# Review of a minibinder against a biotin/lipoyl attachment domain-containing protein

Target sequence: MSPDDDRVAVDTGDVWPEDTDEDEGVVVNWFLREGADVEAGDDLCEFQVEKVSVDVPAPTDGTIDEIVLEEDDEFERGAVLAWIEPE

Starting binder, 93 residues: RLRNYADVRRFAPIGMRVYVDRDGGAIIRIDPDAPDAEAAHRIVDELIDRGLVVEVRIGGERVEFPISPEERREIGSIRVPPELVDEVLALLQ

Co-folded model of the target and the binder:
């Protein structure tokens, strides 16, 4: 059984910097917390690859259900940062 | 409904962006390409000197207090605790 059938992933694949060969990033700042309401496009968090800062927009309207990667967590390209429960 | 972007204003021509979260305090990002970086540096000094800041980051990494004058010029973001957000916002206006 899949417990996450209707949640939407906030992942790093669509926002990864195009001009780098680096495959690792670090979460720098979360601007919102679990339980926050969001609209598509709202900045959720910021991560860094080498010295490039990347803003991560909400993929959909909803509520932040779970933050998977916290500030200072290192991760590989394609990781899921958070799950959103869509409205 | 919480909206950080409603308060992301350019309170000054110094390139600061403020993200305000009722439960999480505030995060101020500093644009290194701002036309008046010296004004931004003065505000950063004021915030630190008044004890209004709990965390600073340079190059995405946290920097331990005390923050040297040279390090202050390199700060990319600062974090303000929830109880001090109103005071900080007043200083930015």
């Amino acid at each position: 059984m899949s417990p996450d059938d209707d949640r939407v992933a906030v992942d790093t694949g669509d926002v990864w910097p195009e001009d780098t060969d680096e495959d690792e990033g670090v979460v720098v700042n979360w601007f919102l917390r679990e339980g926050a309401d969001v609209e598509a496009g709202d900045d959720l968090c910021e991560f860094q690859v080498e010295k490039v800062s990347v803003d991560v927009p909400a993929p959909t309207d909803g509520t932040i259900d779970e933050i998977v990667l916290e500030e200072d967590d290192e991760f590989e390209r394609g990781a899921v940062l958070a799950w959103i429960e869509p409205e | 409904r919480l909206r950080n972007y409603a308060d992301v204003r350019r309170f000054a021509p110094i390139g600061m962006r403020v993200y305000v979260d009722r439960d999480g305090g505030a995060i101020i990002r500093i644009d290194p390409d701002a036309p008046d970086a010296e004004a931004a540096h003065r505000i950063v000094d004021e915030l630190i000197d008044r004890g209004l800041v709990v965390e600073v980051r340079i190059g995405g990494e946290r920097v331990e207090f005390p923050i040297s004058p040279e390090e202050r010029r390199e700060i990319g973001s600062i974090r303000v605790p929830p109880e001090l957000v109103d005071e900080v916002l007043a200083l930015l206006q």

The site on this biotin/lipoyl attachment domain-containing protein is a largely acidic surface of strands and loops around Phe31. The binder's Tyr19, Ile27 and Arg29 rest against that ring, with Tyr19 also hydrogen bonding to target Asp43 and Arg29 forming salt bridges to target Glu46 and Asp55. Binder Arg57, Arg62 and Arg79 engage the target's Glu71 and Asp72, while Ser77 and Arg79 hydrogen bond to its Asn29.

All structures and changes in binding described here are computed, with none measured in the lab. Each variant is compared with the reference, the best design up to that point.

## E87A

Replacing binder Glu87 with alanine is predicted to be harmless, with no gain either, and the starting design remains the reference. Neither side chain keeps a contact with the target from this position in the third helix, which probably explains the indifference.

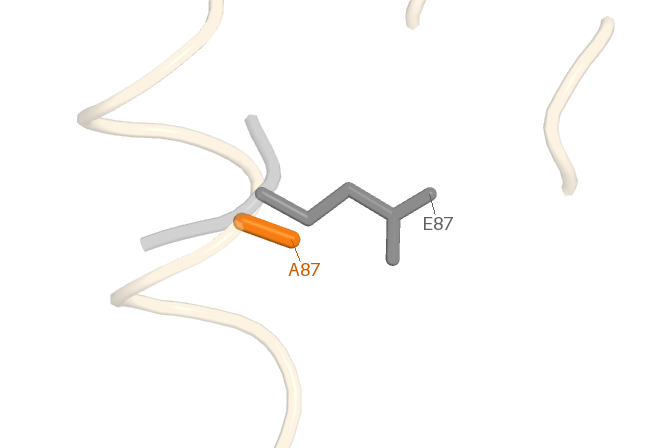
E87A is shown with the old side chain in gray and the new in orange; target residues, blue in close-ups, are too distant to appear here. Here and below, any dashes link polar atoms that lie close in one sampled model; a bond that most other predictions lack is treated as absent in the text.

## R3A

R3A is expected to reduce affinity and is not kept. Arg3, in the binder's N-terminal loop, forms salt bridges with target Glu39 and Asp42. With alanine there, the binder cannot be placed reliably on the target, so the loss of charge pairing is a plausible cause but remains an inference.

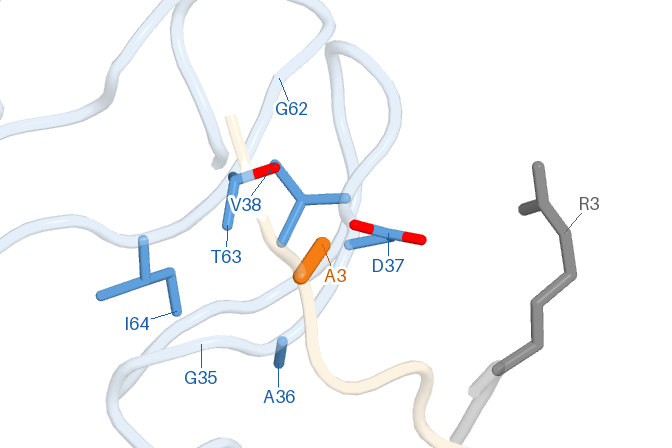
R3A is overlaid on the reference pose, near target residues including Ala36, Asp37 and Val38.

## Y19I

The Y19I variant scores below the reference and is set aside. From the binder's second strand, Tyr19 lies against target Phe31 and Asp43 and hydrogen bonds to the latter. Isoleucine is shorter and has no hydroxyl, so it cannot supply that bond, though the modelled complex is too uncertain to show what it does instead.

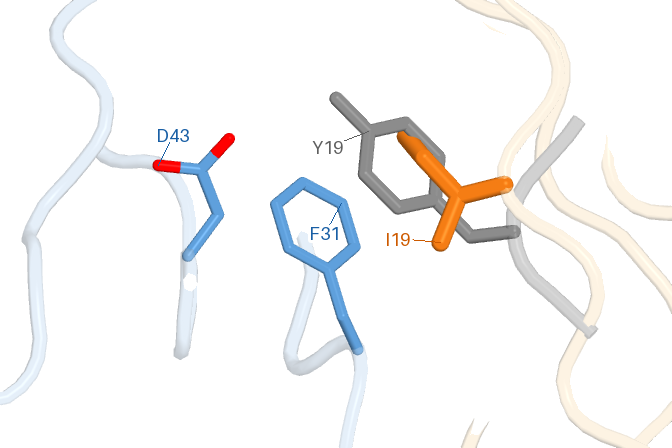
Y19I is shown beside target Phe31 and Asp43.

## R29D

R29D is predicted to diminish binding sharply, so arginine stays. On the binder's third strand, Arg29 leans on target Phe31 and pairs its charge with Glu46 and Asp55. The variant has no dependable bound arrangement, but a short, negative side chain would probably be repelled by the same carboxylates that attract arginine.

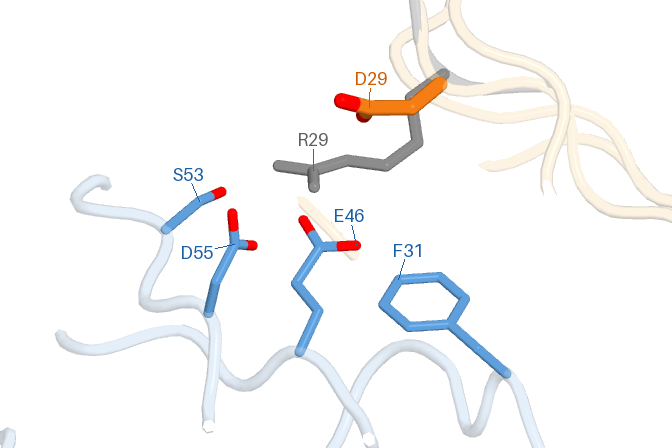
R29D is superimposed on the reference pose with target Phe31, Glu46, Ser53 and Asp55.

## G59Y

G59Y is predicted to boost binding greatly, and it becomes the reference. Gly59, in a binder loop, only grazes target Gln48, whereas tyrosine settles against target Lys51. An aromatic ring can cover the hydrocarbon stretch of a lysine, which may contribute. The binder also shifts on the target, so the gain need not come from that contact alone.

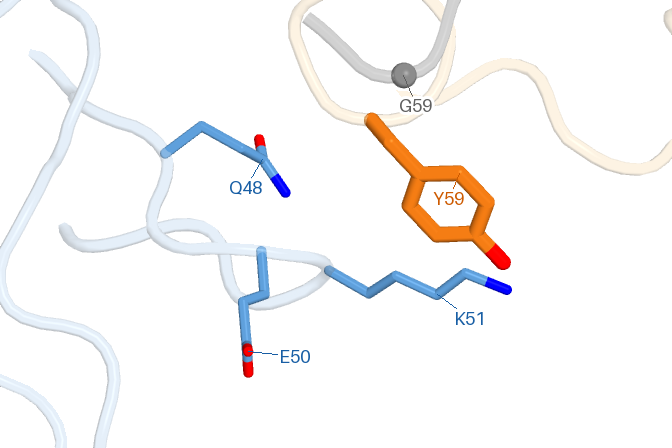
G59Y appears with target Gln48, Glu50 and Lys51.

## Y19L

Leucine at binder position 19 scores far below the new reference and is dropped. It still meets target Phe31 but gives up both the packing and the hydrogen bond with Asp43.

The effects spread across the interface. Binder Arg17 loses a salt bridge to target Asp55, and binder Ser77 its hydrogen bond to target Asn29. New contacts, from binder Leu2 to target Phe31 and Asp43 and from binder Arg22 to target Glu71, apparently do not compensate.

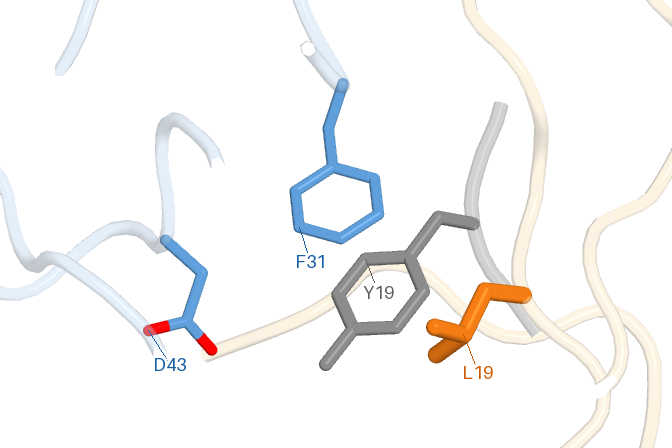
Y19L is drawn next to target Phe31 and Asp43.

## G24V

On the G59Y background, G24V leaves predicted binding about the same and is not adopted. Neither glycine nor valine holds a contact with the target from this third-strand position. The binder does move, bringing its Leu2 against target Arg33, while its Arg3 meets target Phe31 and hydrogen bonds to the Trp30 backbone. These additions bring no clear advantage.

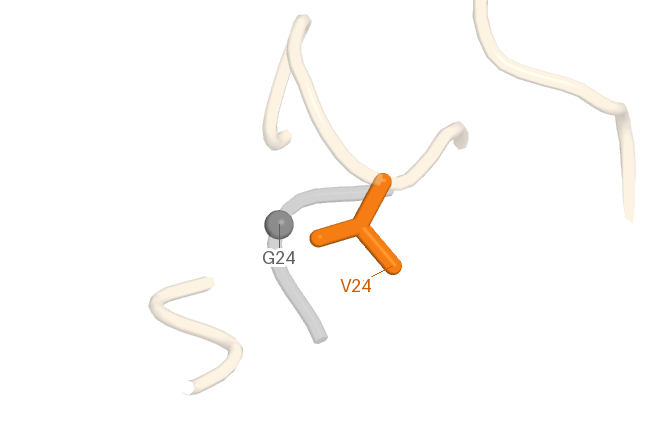
G24V is shown with no target residue near enough to draw.

## R29H

R29H is predicted to be harmful, and the reference stands. Histidine hydrogen bonds to target Glu46, but the salt bridges to Glu46 and Asp55 disappear, along with the packing against Phe31 and Glu46. Being shorter and mostly uncharged at neutral pH, it seems able to do only part of the arginine's job.

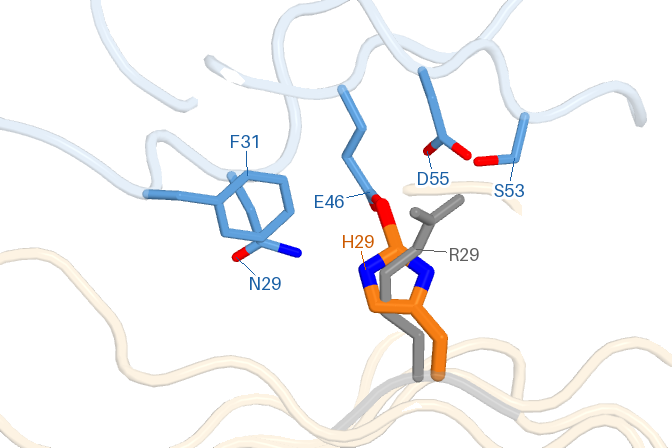
R29H is shown among target Asn29, Phe31, Glu46, Ser53 and Asp55.

## R22K

The R22K variant scores about level with the reference and is not carried forward. Arg22, in a binder loop, lies against target Arg33 and forms a salt bridge with Glu70, while lysine makes no lasting contact. Those interactions therefore look dispensable: a modelled salt bridge does not always add much.

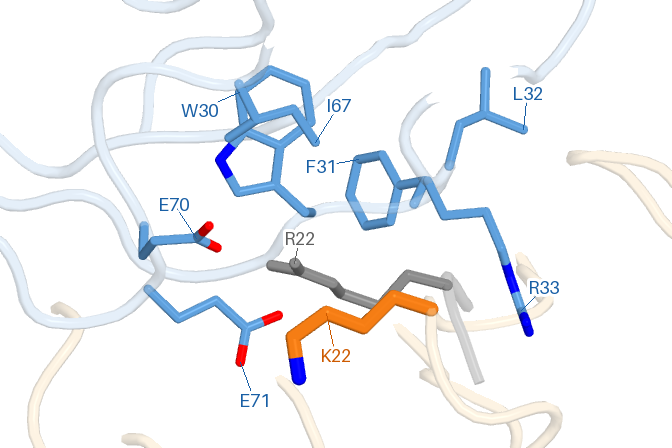
R22K is pictured with nearby target residues including Arg33, Glu70 and Glu71.

## I78V

I78V is expected to enhance affinity, making G59Y+I78V the reference. The position lies on the binder's fifth strand, between the interface residues Ser77 and Arg79, but neither isoleucine nor the smaller valine steadily touches the target. The contacts do not explain this gain.

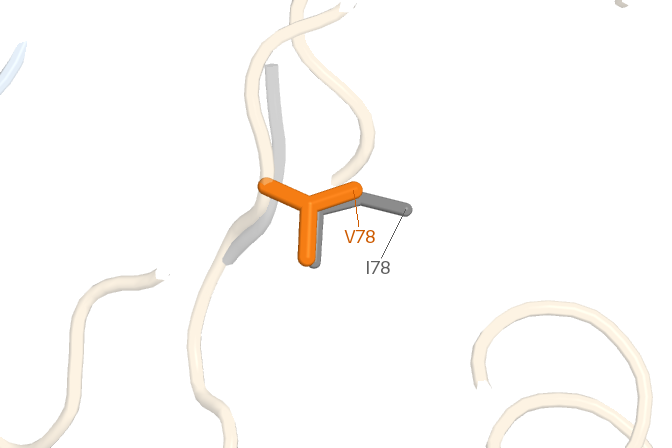
I78V appears without target residues, none being close enough to draw.

## G24V on G59Y+I78V

This time G24V scores above the reference, and G59Y+I78V+G24V is carried forward. Binder Gly24 only brushes target Arg33, whereas valine nestles against both Leu32 and Arg33. The added nonpolar contact probably accounts for the benefit, which comes even though binder Glu55 now sits near the like-charged target Glu71.

The same replacement made no steady contact before I78V was present, so its value appears to depend on the background and on how the binder sits.

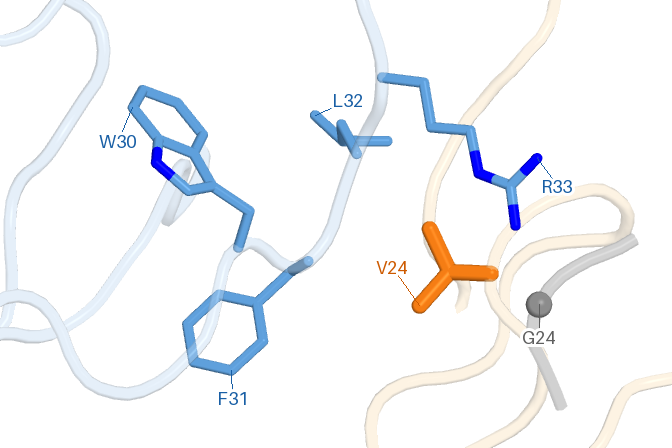
G24V is shown alongside target Trp30, Phe31, Leu32 and Arg33.

## Y19F

Y19F is expected to reduce affinity severely and is rejected. Phenylalanine preserves the packing against target Phe31 and Asp43 but loses the hydrogen bond to Asp43, and binder Val24 loses contact with target Leu32. Because only the hydroxyl is removed, this is the clearest sign that the hydrogen bond matters and that a ring alone is insufficient.

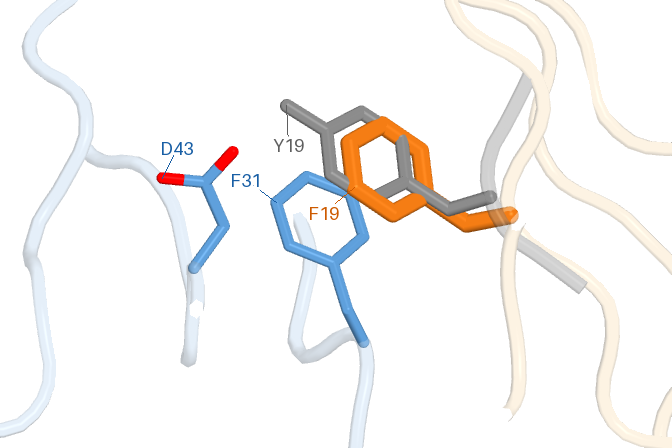
Y19F is viewed with target Phe31 and Asp43.

## D23Y

D23Y is predicted to be neutral, so the reference keeps aspartate. In this binder loop, Asp23 scarcely reaches target Arg33, while tyrosine rests against it. Binder Val24 already contacts that arginine, and further coverage may have little to add.

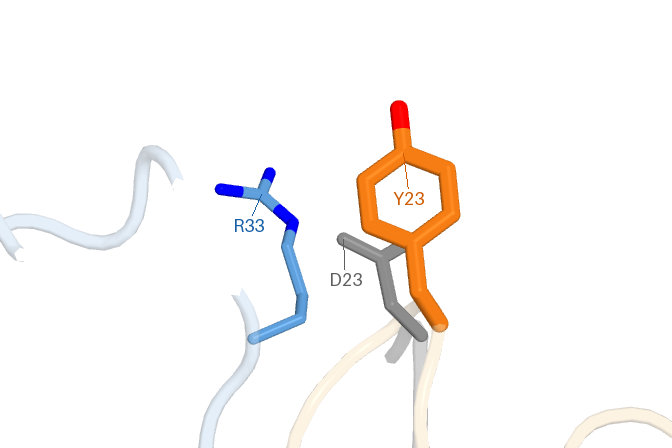
D23Y is drawn beside target Arg33.

## R29Y

Tyrosine at binder position 29 is predicted to be very harmful and is not retained. It packs against target Phe31 and Glu46, as arginine does, and hydrogen bonds to target Asn29 and Glu46. Missing are the salt bridges to Glu46 and Asp55 and the hydrogen bond that Arg29 makes to target Ser53 in this reference. Packing and neutral hydrogen bonds seem a poor substitute for positive charge here.

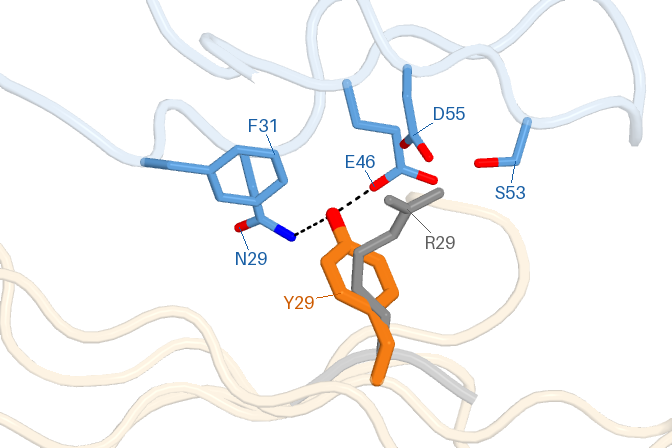
R29Y appears among target Asn29, Phe31, Glu46, Ser53 and Asp55.

## Y59N

Y59N has little effect on predicted binding, and Tyr59 stays in the binder. Asparagine gives up the contact with target Lys51 and only skims Gln48. This argues against the ring's packing as the sole source of the G59Y gain. Replacing a flexible glycine may instead alter the loop or the binder's placement, although the contacts cannot settle that.

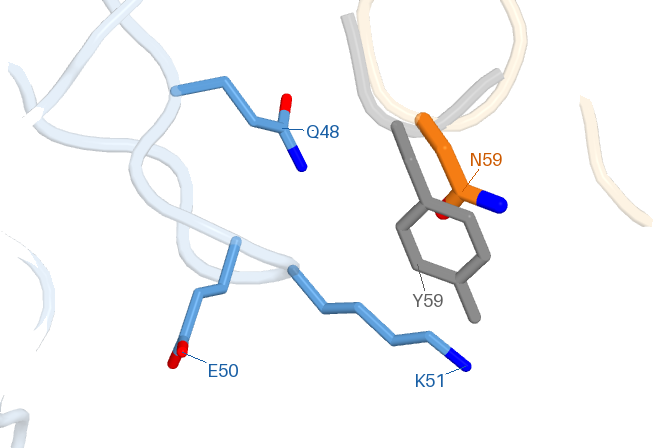
Y59N is shown near target Gln48, Glu50 and Lys51.

## Y19V

Y19V is predicted to diminish binding greatly, leaving the reference unchanged. Valine still touches target Phe31 but no longer engages Asp43, and binder Arg29 loses its hydrogen bond to target Ser53. As with isoleucine, leucine and phenylalanine, the likely problem is a side chain that cannot hydrogen bond to Asp43.

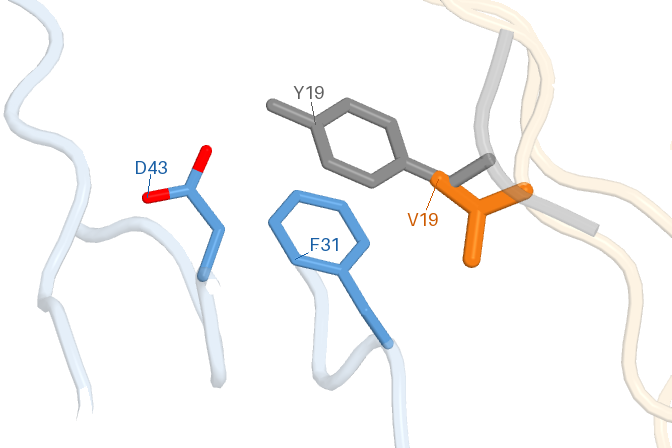
Y19V is pictured beside target Phe31 and Asp43.

## G24V+G59Y+I78V

The best design overall carries G24V+G59Y+I78V. It scores far above the starting binder, and its interface is predicted with confidence.

Final sequence: RLRNYADVRRFAPIGMRVYVDRDVGAIIRIDPDAPDAEAAHRIVDELIDRGLVVEVRIYGERVEFPISPEERREIGSVRVPPELVDEVLALLQ

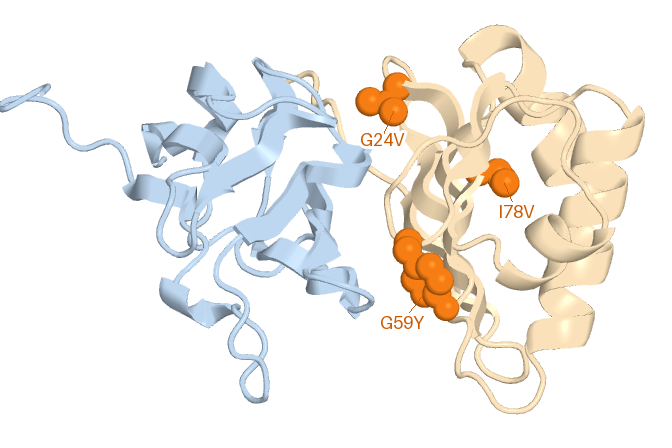
The whole final complex shows the target in pale blue and the binder in pale orange, with the side chains changed by G24V+G59Y+I78V as orange spheres.

## What this target wants from a binder

The predictions favor side chains that cover target Phe31 while also pairing with the acids around it. Binder position 19 calls for tyrosine, whose hydroxyl reaches target Asp43. Position 29 calls for arginine, long and positive enough to engage target Glu46 and Asp55. Binder Arg3, paired with target Glu39, is also worth keeping.

Around this core, binder Arg17, Arg57, Arg62 and Arg79 meet further target acids, Ile27 adds nonpolar contact, and Ser77 hydrogen bonds to target Asn29. None of these is varied, so their individual importance is unknown, as is the cost of leaving binder Glu55 near target Glu71.

Elsewhere on the binder, the predictions favor valine at 78 and, in its presence, valine at 24 against target Leu32 and Arg33. At 59 they favor tyrosine over glycine, with asparagine doing about as well as tyrosine. They argue against purely hydrophobic residues at 19, neutral or acidic residues at 29, and trimming Arg3 to alanine.